Mutating a minibinder against the bacterial toxin CcdB

Target, toxin CcdB: MPQFAVHKNTNAATKAAVPFLLDVQSDLIAELGTRVVVPLYTATAMKGKTLRTLMPTFEIDDKQYVMVTPQLAGIAKRQLGAQVADLSAQRNEIIAALDLLITGI

Starting binder: SNEEEAGRANLEELRRLKKQVESDYEEAKKVGGSEEIEQLERNLLKARKKLTSVIDEVEATGKPATRLVARLRNAVTYLREMLDMLAN

Modelled complex:
Amino acid sequence: MPQFAVHKNTNAATKAAVPFLLDVQSDLIAELGTRVVVPLYTATAMKGKTLRTLMPTFEIDDKQYVMVTPQLAGIAKRQLGAQVADLSAQRNEIIAALDLLITGI
Amino acid sequence: SNEEEAGRANLEELRRLKKQVESDYEEAKKVGGSEEIEQLERNLLKARKKLTSVIDEVEATGKPATRLVARLRNAVTYLREMLDMLAN
């Protein structure tokens, strides 16, 4: 499971607002049964309240989604849905958001 | 040298970020009135202190500190955006 792969969210309770989960776990740390993911919210669900660096926006299939970095979570590998996109080209923005969350100043 | 030129450009950016933080701090004080604004004021002061320390280090060593400058830019941007949210 590559870092920065985008997976379908299979949780029926949340998938309307959060259609995707972004895998942010390093490929070096691949042998654990879990992955660290960040929810990607639809831009509509975020209603214009954006924090550009902490919660960057990405385009997937001509639609925009917001990486809600403070809601990162561990998920069992078998609970990840199918991969539907790859955001490795946006690595710098994703890492900057995580760095801001964890390190701050 | 190219490193020396990068160091000067980074120093200019650090000074600009410090002025931004000082202005944001004064604006946050005028908004006032909530726990969230008071926490933002404390974080703005912390950012100013860090920026001052980094400016002093870059001036003393000549090292460009490019990754640290990028991290501080991101933090200052976040603090500005949070001030905008809380002021509305």

All structures and binding effects described here are computed predictions, and none is an experimental measurement.

Trial 1. What does N74F do to binding? Prediction: it enhances binding. On the binder's third helix, N74 rests against target T53, whereas phenylalanine also reaches target A96 and L100. Binder T77 and E81 settle against T53 as well. The larger, nonpolar ring probably covers a hydrophobic patch that the short amide leaves exposed. This variant becomes the parent, the best design so far and the base for further mutations.

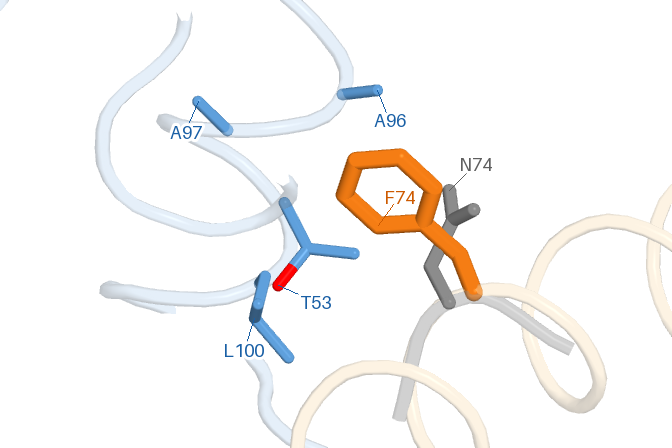
N74F, with the old side chain in gray, the new one in orange, and target T53, A96, A97 and L100 in blue. Each close-up shows one of several predicted models, with close polar atoms joined by dashes; the description keeps to bonds found in a majority of the models.

Trial 2. Does G7R/A75R favour binding or disfavour it? Prediction: it strongly disfavours it. Binder position 7, in the first helix, makes no lasting contact with the target as either residue. In the third helix, A75 lies against target I105, while its arginine replacement only grazes target L100, G104 and I105. Binder R71 gains contact with I105. An arginine without a polar partner may be costly here, but neither mutation can be blamed individually. The parent stays.

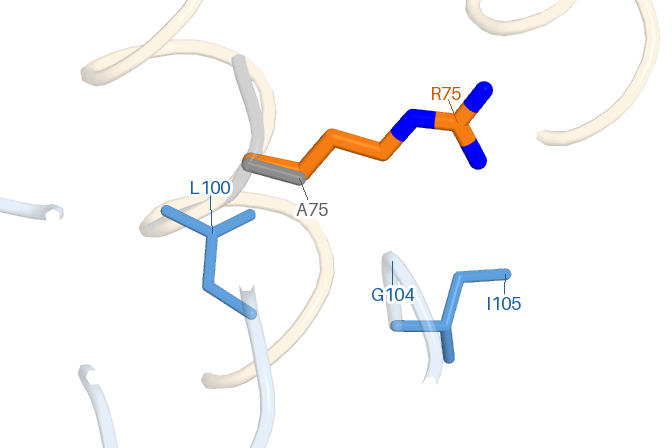
A75R beside target L100, G104 and I105.

Trial 3. Would A75R/M82K be a step backward for this binder? Prediction: no, a step forward. This time R75 forms a salt bridge with target D99, hydrogen bonds to target T103 and the backbone of D99 and G104, and lies along L100, G104 and I105. Binder R71 adds hydrogen bonds to T103 and the G104 backbone. Further along the third helix, K82 keeps methionine's contact with target L51. The new polar network plausibly drives the gain, though the contacts don't reveal why arginine engages now and not in trial 2. Both mutations are kept.

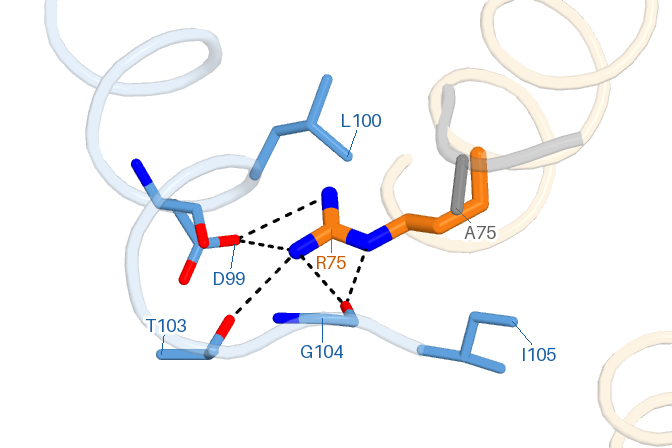
A75R among target D99, L100, T103, G104 and I105.

Trial 4. Is the G7R/A47Y variant likely to gain or lose affinity? Prediction: it is likely to gain. R7 again finds no stable hold on the target, and Y47, in the binder's second helix, only brushes target I105, as alanine does. The differences appear elsewhere: binder L68, R71 and L72 close around I105, while binder K46 leaves it and R71 gives up its hydrogen bonds to target T103 and G104. Better burial of this terminal isoleucine may be the benefit, although neither mutation is isolated. Both join the parent.

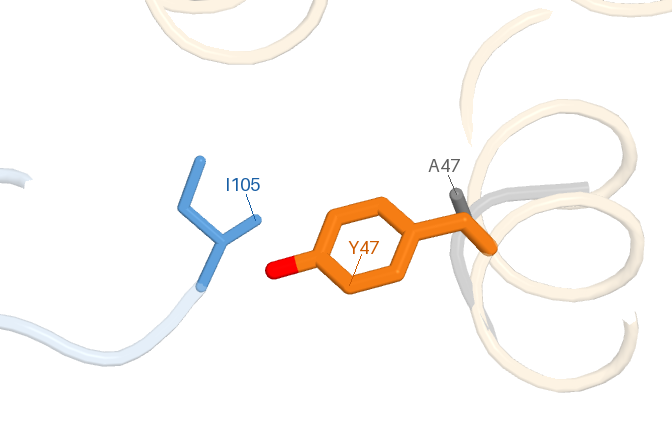
A47Y near target I105.

Trial 5. How does K82W affect binding? Prediction: it severely impairs binding. The binder's lysine leans on target L51, but tryptophan finds no consistent partner. The pose shifts, separating binder L68 from target I105 and binder Y78 from target T53. Since methionine and lysine both reach L51, this spot may suit a slim, flexible chain better than a bulky ring. The parent keeps K82.

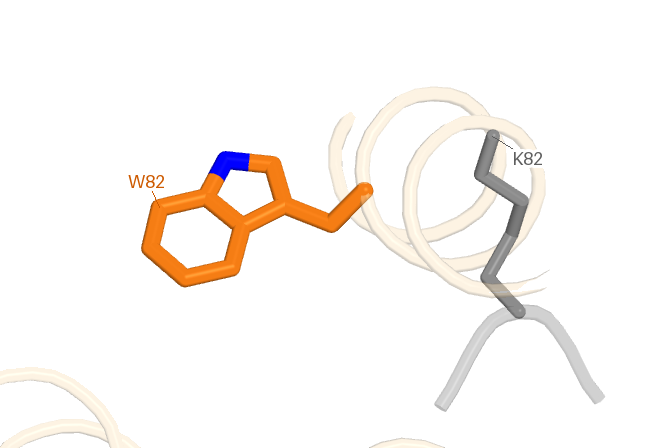
K82W, with the old binder laid onto the new pose and no target residue close enough to draw.

Trial 6. Is binding favoured or disfavoured by F74D/E81P? Prediction: it is heavily disfavoured. In the parent, F74 covers target T53, A96 and L100, while binder E81 lies along target L51, R52 and T53, hydrogen bonding to that loop's backbone and to T53. The variant cannot be placed reliably, so its contacts are unknown. A charge on a nonpolar patch and a proline in the third helix could each do harm. Neither is kept.

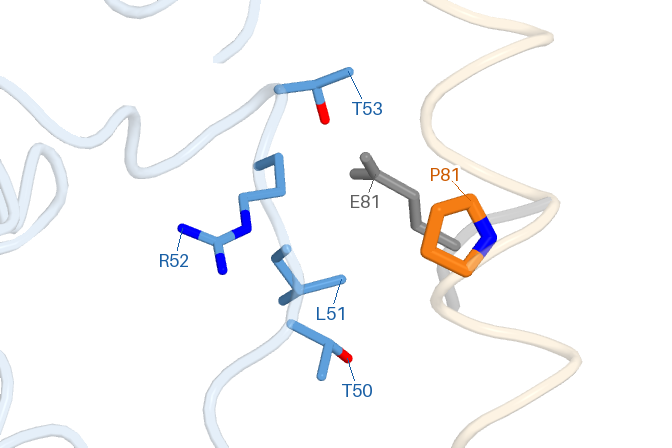
E81P, with the variant laid onto the parent's pose beside target T50, L51, R52 and T53.

Trial 7. Would F74R set the binder back? Prediction: yes, binding worsens sharply. Arginine retains the contact with target A96 but loses those with T53 and L100. Its long chain and charged tip seem a poor substitute for a flat hydrophobic ring, suggesting that size alone is not enough here. F74 stays.

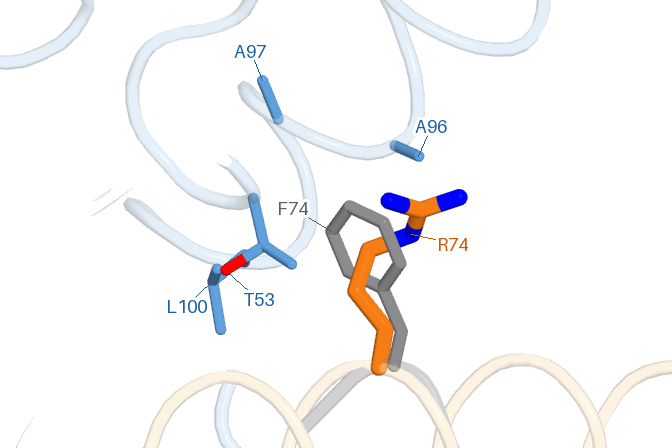
F74R facing target T53, A96, A97 and L100.

Trial 8. Should F74R/Y78F be expected to gain or lose affinity? Prediction: it is likely to lose a great deal. R74 again reaches only target A96. One helical turn away, removing the hydroxyl from binder Y78 preserves contact with target L51, L54 and L100, but not T53. F74R is already very damaging alone, so this result says little about Y78F. The parent is unchanged.

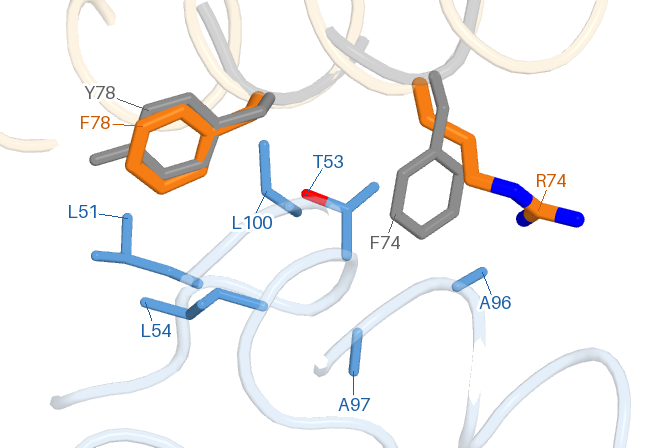
F74R/Y78F with target L51, T53, L54, A96 and L100.

Trial 9. What happens to binding with L68Y/R71Y? Prediction: it is greatly impaired. In the parent, both third-helix residues touch target I105, and R71 forms a salt bridge with target D99. Y68 has no persistent contact, and Y71 merely skims D99. Binder K46 and Y47 engage I105 as K50 and L72 release it, and a backbone hydrogen bond from binder R75 moves from target T103 to G104. This reshuffling apparently cannot make up for the lost charge pair and packing. The variant is dropped.

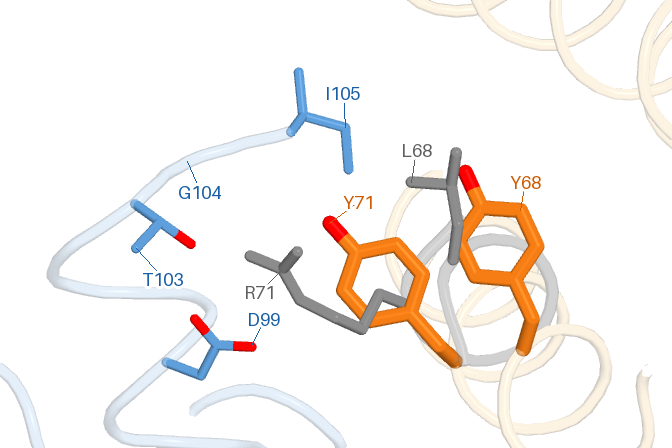
L68Y/R71Y alongside target D99, T103, G104 and I105.

Trial 10. Does L68T/R75F work for binding or against it? Prediction: against it. The shorter T68 loses hold of target I105. F75 sits against target D99, L100 and G104, but cannot supply arginine's salt bridge or hydrogen bonds. Binder R71 and L72 also leave I105, although binder Y47 engages it and F74 reaches target A97. Both the missing polar bonds and the disturbed packing could contribute, and neither mutation is carried forward.

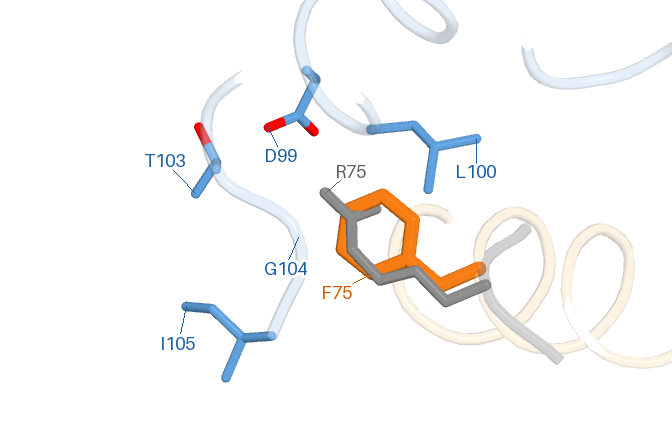
R75F next to target D99, L100, T103, G104 and I105.

Trial 11. Would K50R be a step backward? Prediction: no, more like standing still. On the binder's second helix, either side chain rests against target I105, and arginine adds a hydrogen bond to its backbone. That bond brings no evident benefit, perhaps because it only replaces one with water. The parent retains K50.

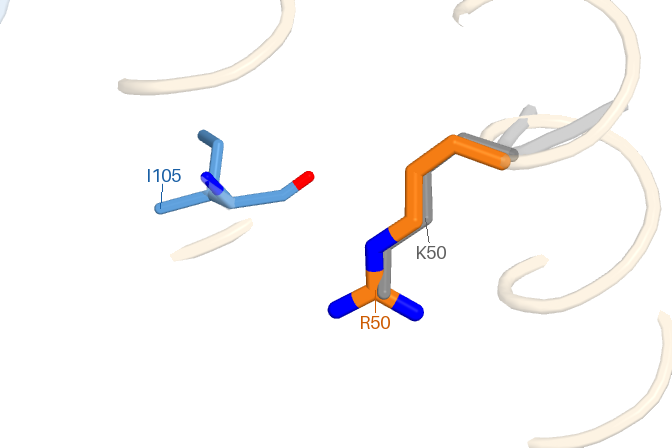
K50R beside target I105.

Trial 12. Is affinity likely to rise or fall with F74Q/M85R? Prediction: it is likely to fall steeply. Q74 still meets target A96 and L100, even hydrogen bonding to the A96 backbone, but loses T53. Near the end of the binder's third helix, R85 trades methionine's packing against target L51 for glancing contact with the loop from G48 to L51. Binder L68 and Y78 also lose target I105 and T53, respectively. Poorer hydrophobic coverage is a likely cause, with each mutation's share unknown. Both are discarded.

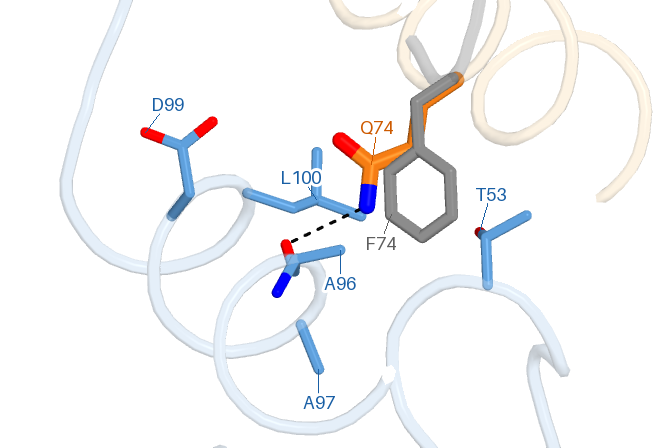
F74Q with target T53, A96, A97, D99 and L100.

Trial 13. What does L72R/Y78V do to binding? Prediction: it badly impairs binding. The parent's L72 touches target I105, and its Y78 spans target L51, T53, L54 and L100. No trustworthy bound arrangement emerges for the variant. Valine is probably too short to stand in for tyrosine, and arginine puts a charge where leucine offers a nonpolar surface, so either third-helix change might be responsible. The parent stands.

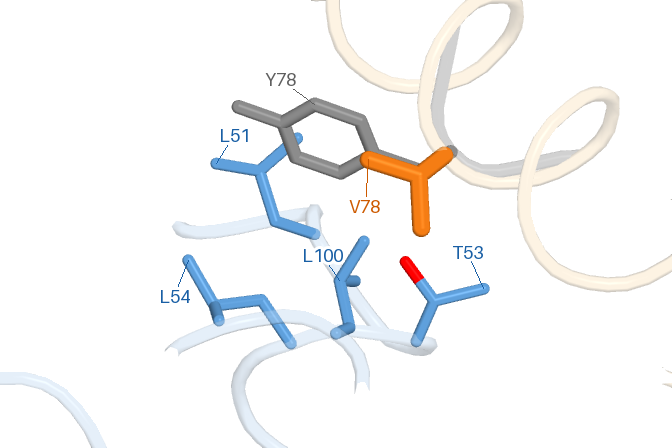
Y78V, with the variant laid onto the parent's pose near target L51, T53, L54 and L100.

Trial 14. Does F74N/R75A favour or disfavour binding? Prediction: it disfavours it by a wide margin. With these starting residues restored, N74 makes only faint contact with target T53, A96 and L100, and A75 with target L100 and G104. Arginine's salt bridge and hydrogen bonds vanish, and binder T77 and Y78 lose target T53, though binder Y47 gains a hydrogen bond to the G104 backbone. Together, F74 and R75 appear to anchor the interface, and both stay.

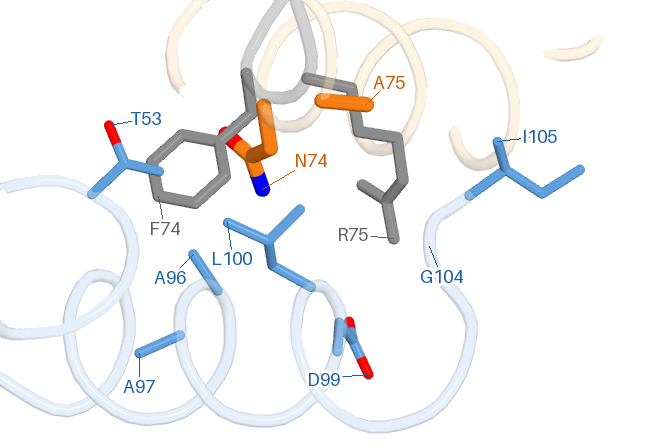
F74N/R75A opposite target T53, A96, D99, L100, G104 and I105.

Trial 15. Would R75F alone be a setback? Prediction: yes, binding worsens. The ring lies against target D99, L100, G104 and I105, but the salt bridge to D99 and the hydrogen bonds to the backbone of target D99 and T103 are gone. Binder L68 slips off I105, while binder Y47 bonds to the G104 backbone. Packing alone seems unable to replace arginine's polar interactions, so R75 remains.

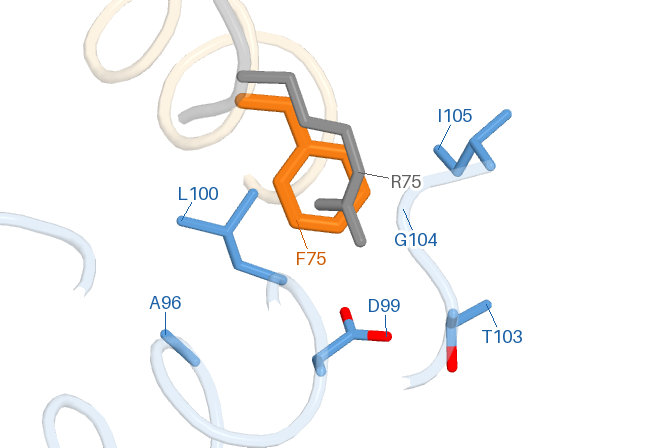
R75F among target A96, D99, L100, T103, G104 and I105.

Trial 16. Is the L68V variant likely to gain or lose affinity? Prediction: it is likely to lose substantially. Valine fails to maintain leucine's contact with target I105, and binder R75 loses I105 too, while gaining a hydrogen bond to the backbone of target G104. Valine's shorter reach and weaker preference for helices may matter. Still, trials 10 and 15 lose the same position 68 contact at less cost, so the contacts don't fully explain the drop. L68 is retained.

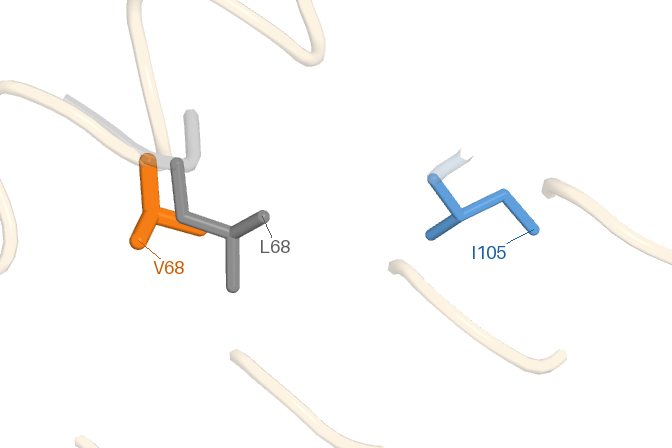
L68V near target I105.

Trial 17. How does Y78Q/E81Y change binding? Prediction: it drastically impairs binding. The pair removes the binder ring that bridges target L51, T53, L54 and L100, along with the glutamate that hydrogen bonds to the backbone of target R52 and T53. The variant's placement is too uncertain to describe new contacts. A weakened grip on this loop is a reasonable guess, and neither mutation is adopted.

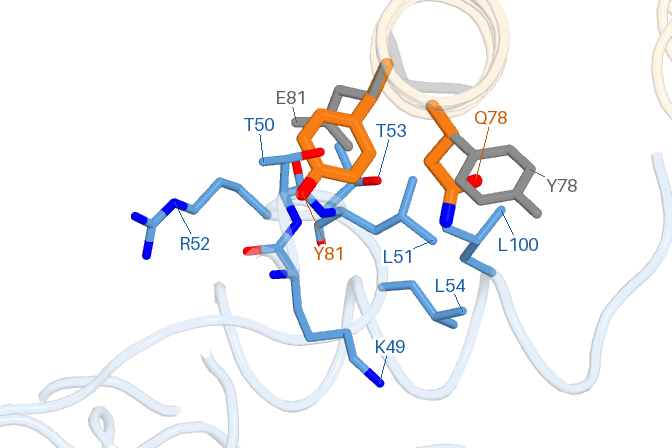
Y78Q/E81Y, with the variant laid onto the parent's pose by target L51, R52, T53, L54 and L100.

The best design overall comes from trial 4. It carries G7R/A47Y/N74F/A75R/M82K, has a confidently modelled interface, and is predicted to bind far better than the starting binder.

Final binder: SNEEEARRANLEELRRLKKQVESDYEEAKKVGGSEEIEQLERNLLKYRKKLTSVIDEVEATGKPATRLVARLRFRVTYLREKLDMLAN

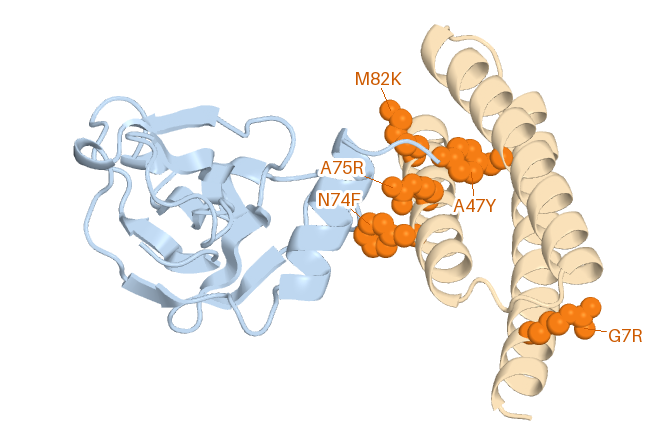
The whole final complex, with the target in pale blue, the binder in pale orange, and side chains that differ from the start as orange spheres.

Against CcdB, the predictions favour a binder whose third helix does most of the work. Position 74 does best with a hydrophobic ring over target T53, A96 and L100. Position 75 suits an arginine that joins binder R71 in pairing with target D99 and bonds to the nearby backbone, although its benefit depends on the accompanying mutations. Binder L68 and L72, helped by K50 from the second helix, give target I105 a nonpolar surface to rest on. At the target's L51 to L54 loop, the favoured design keeps an aromatic Y78, a hydrogen-bonding E81, a small T77 and flexible chains at 82 and 85, though support for Y78, E81 and M85 comes only from paired mutations, and T77 is untested.

The predictions argue against polar or charged residues at binder position 74, phenylalanine at 75, valine at 68 and tryptophan at 82. They also caution against prizing an extra hydrogen bond for its own sake, since K50R adds one with no clear change in predicted affinity.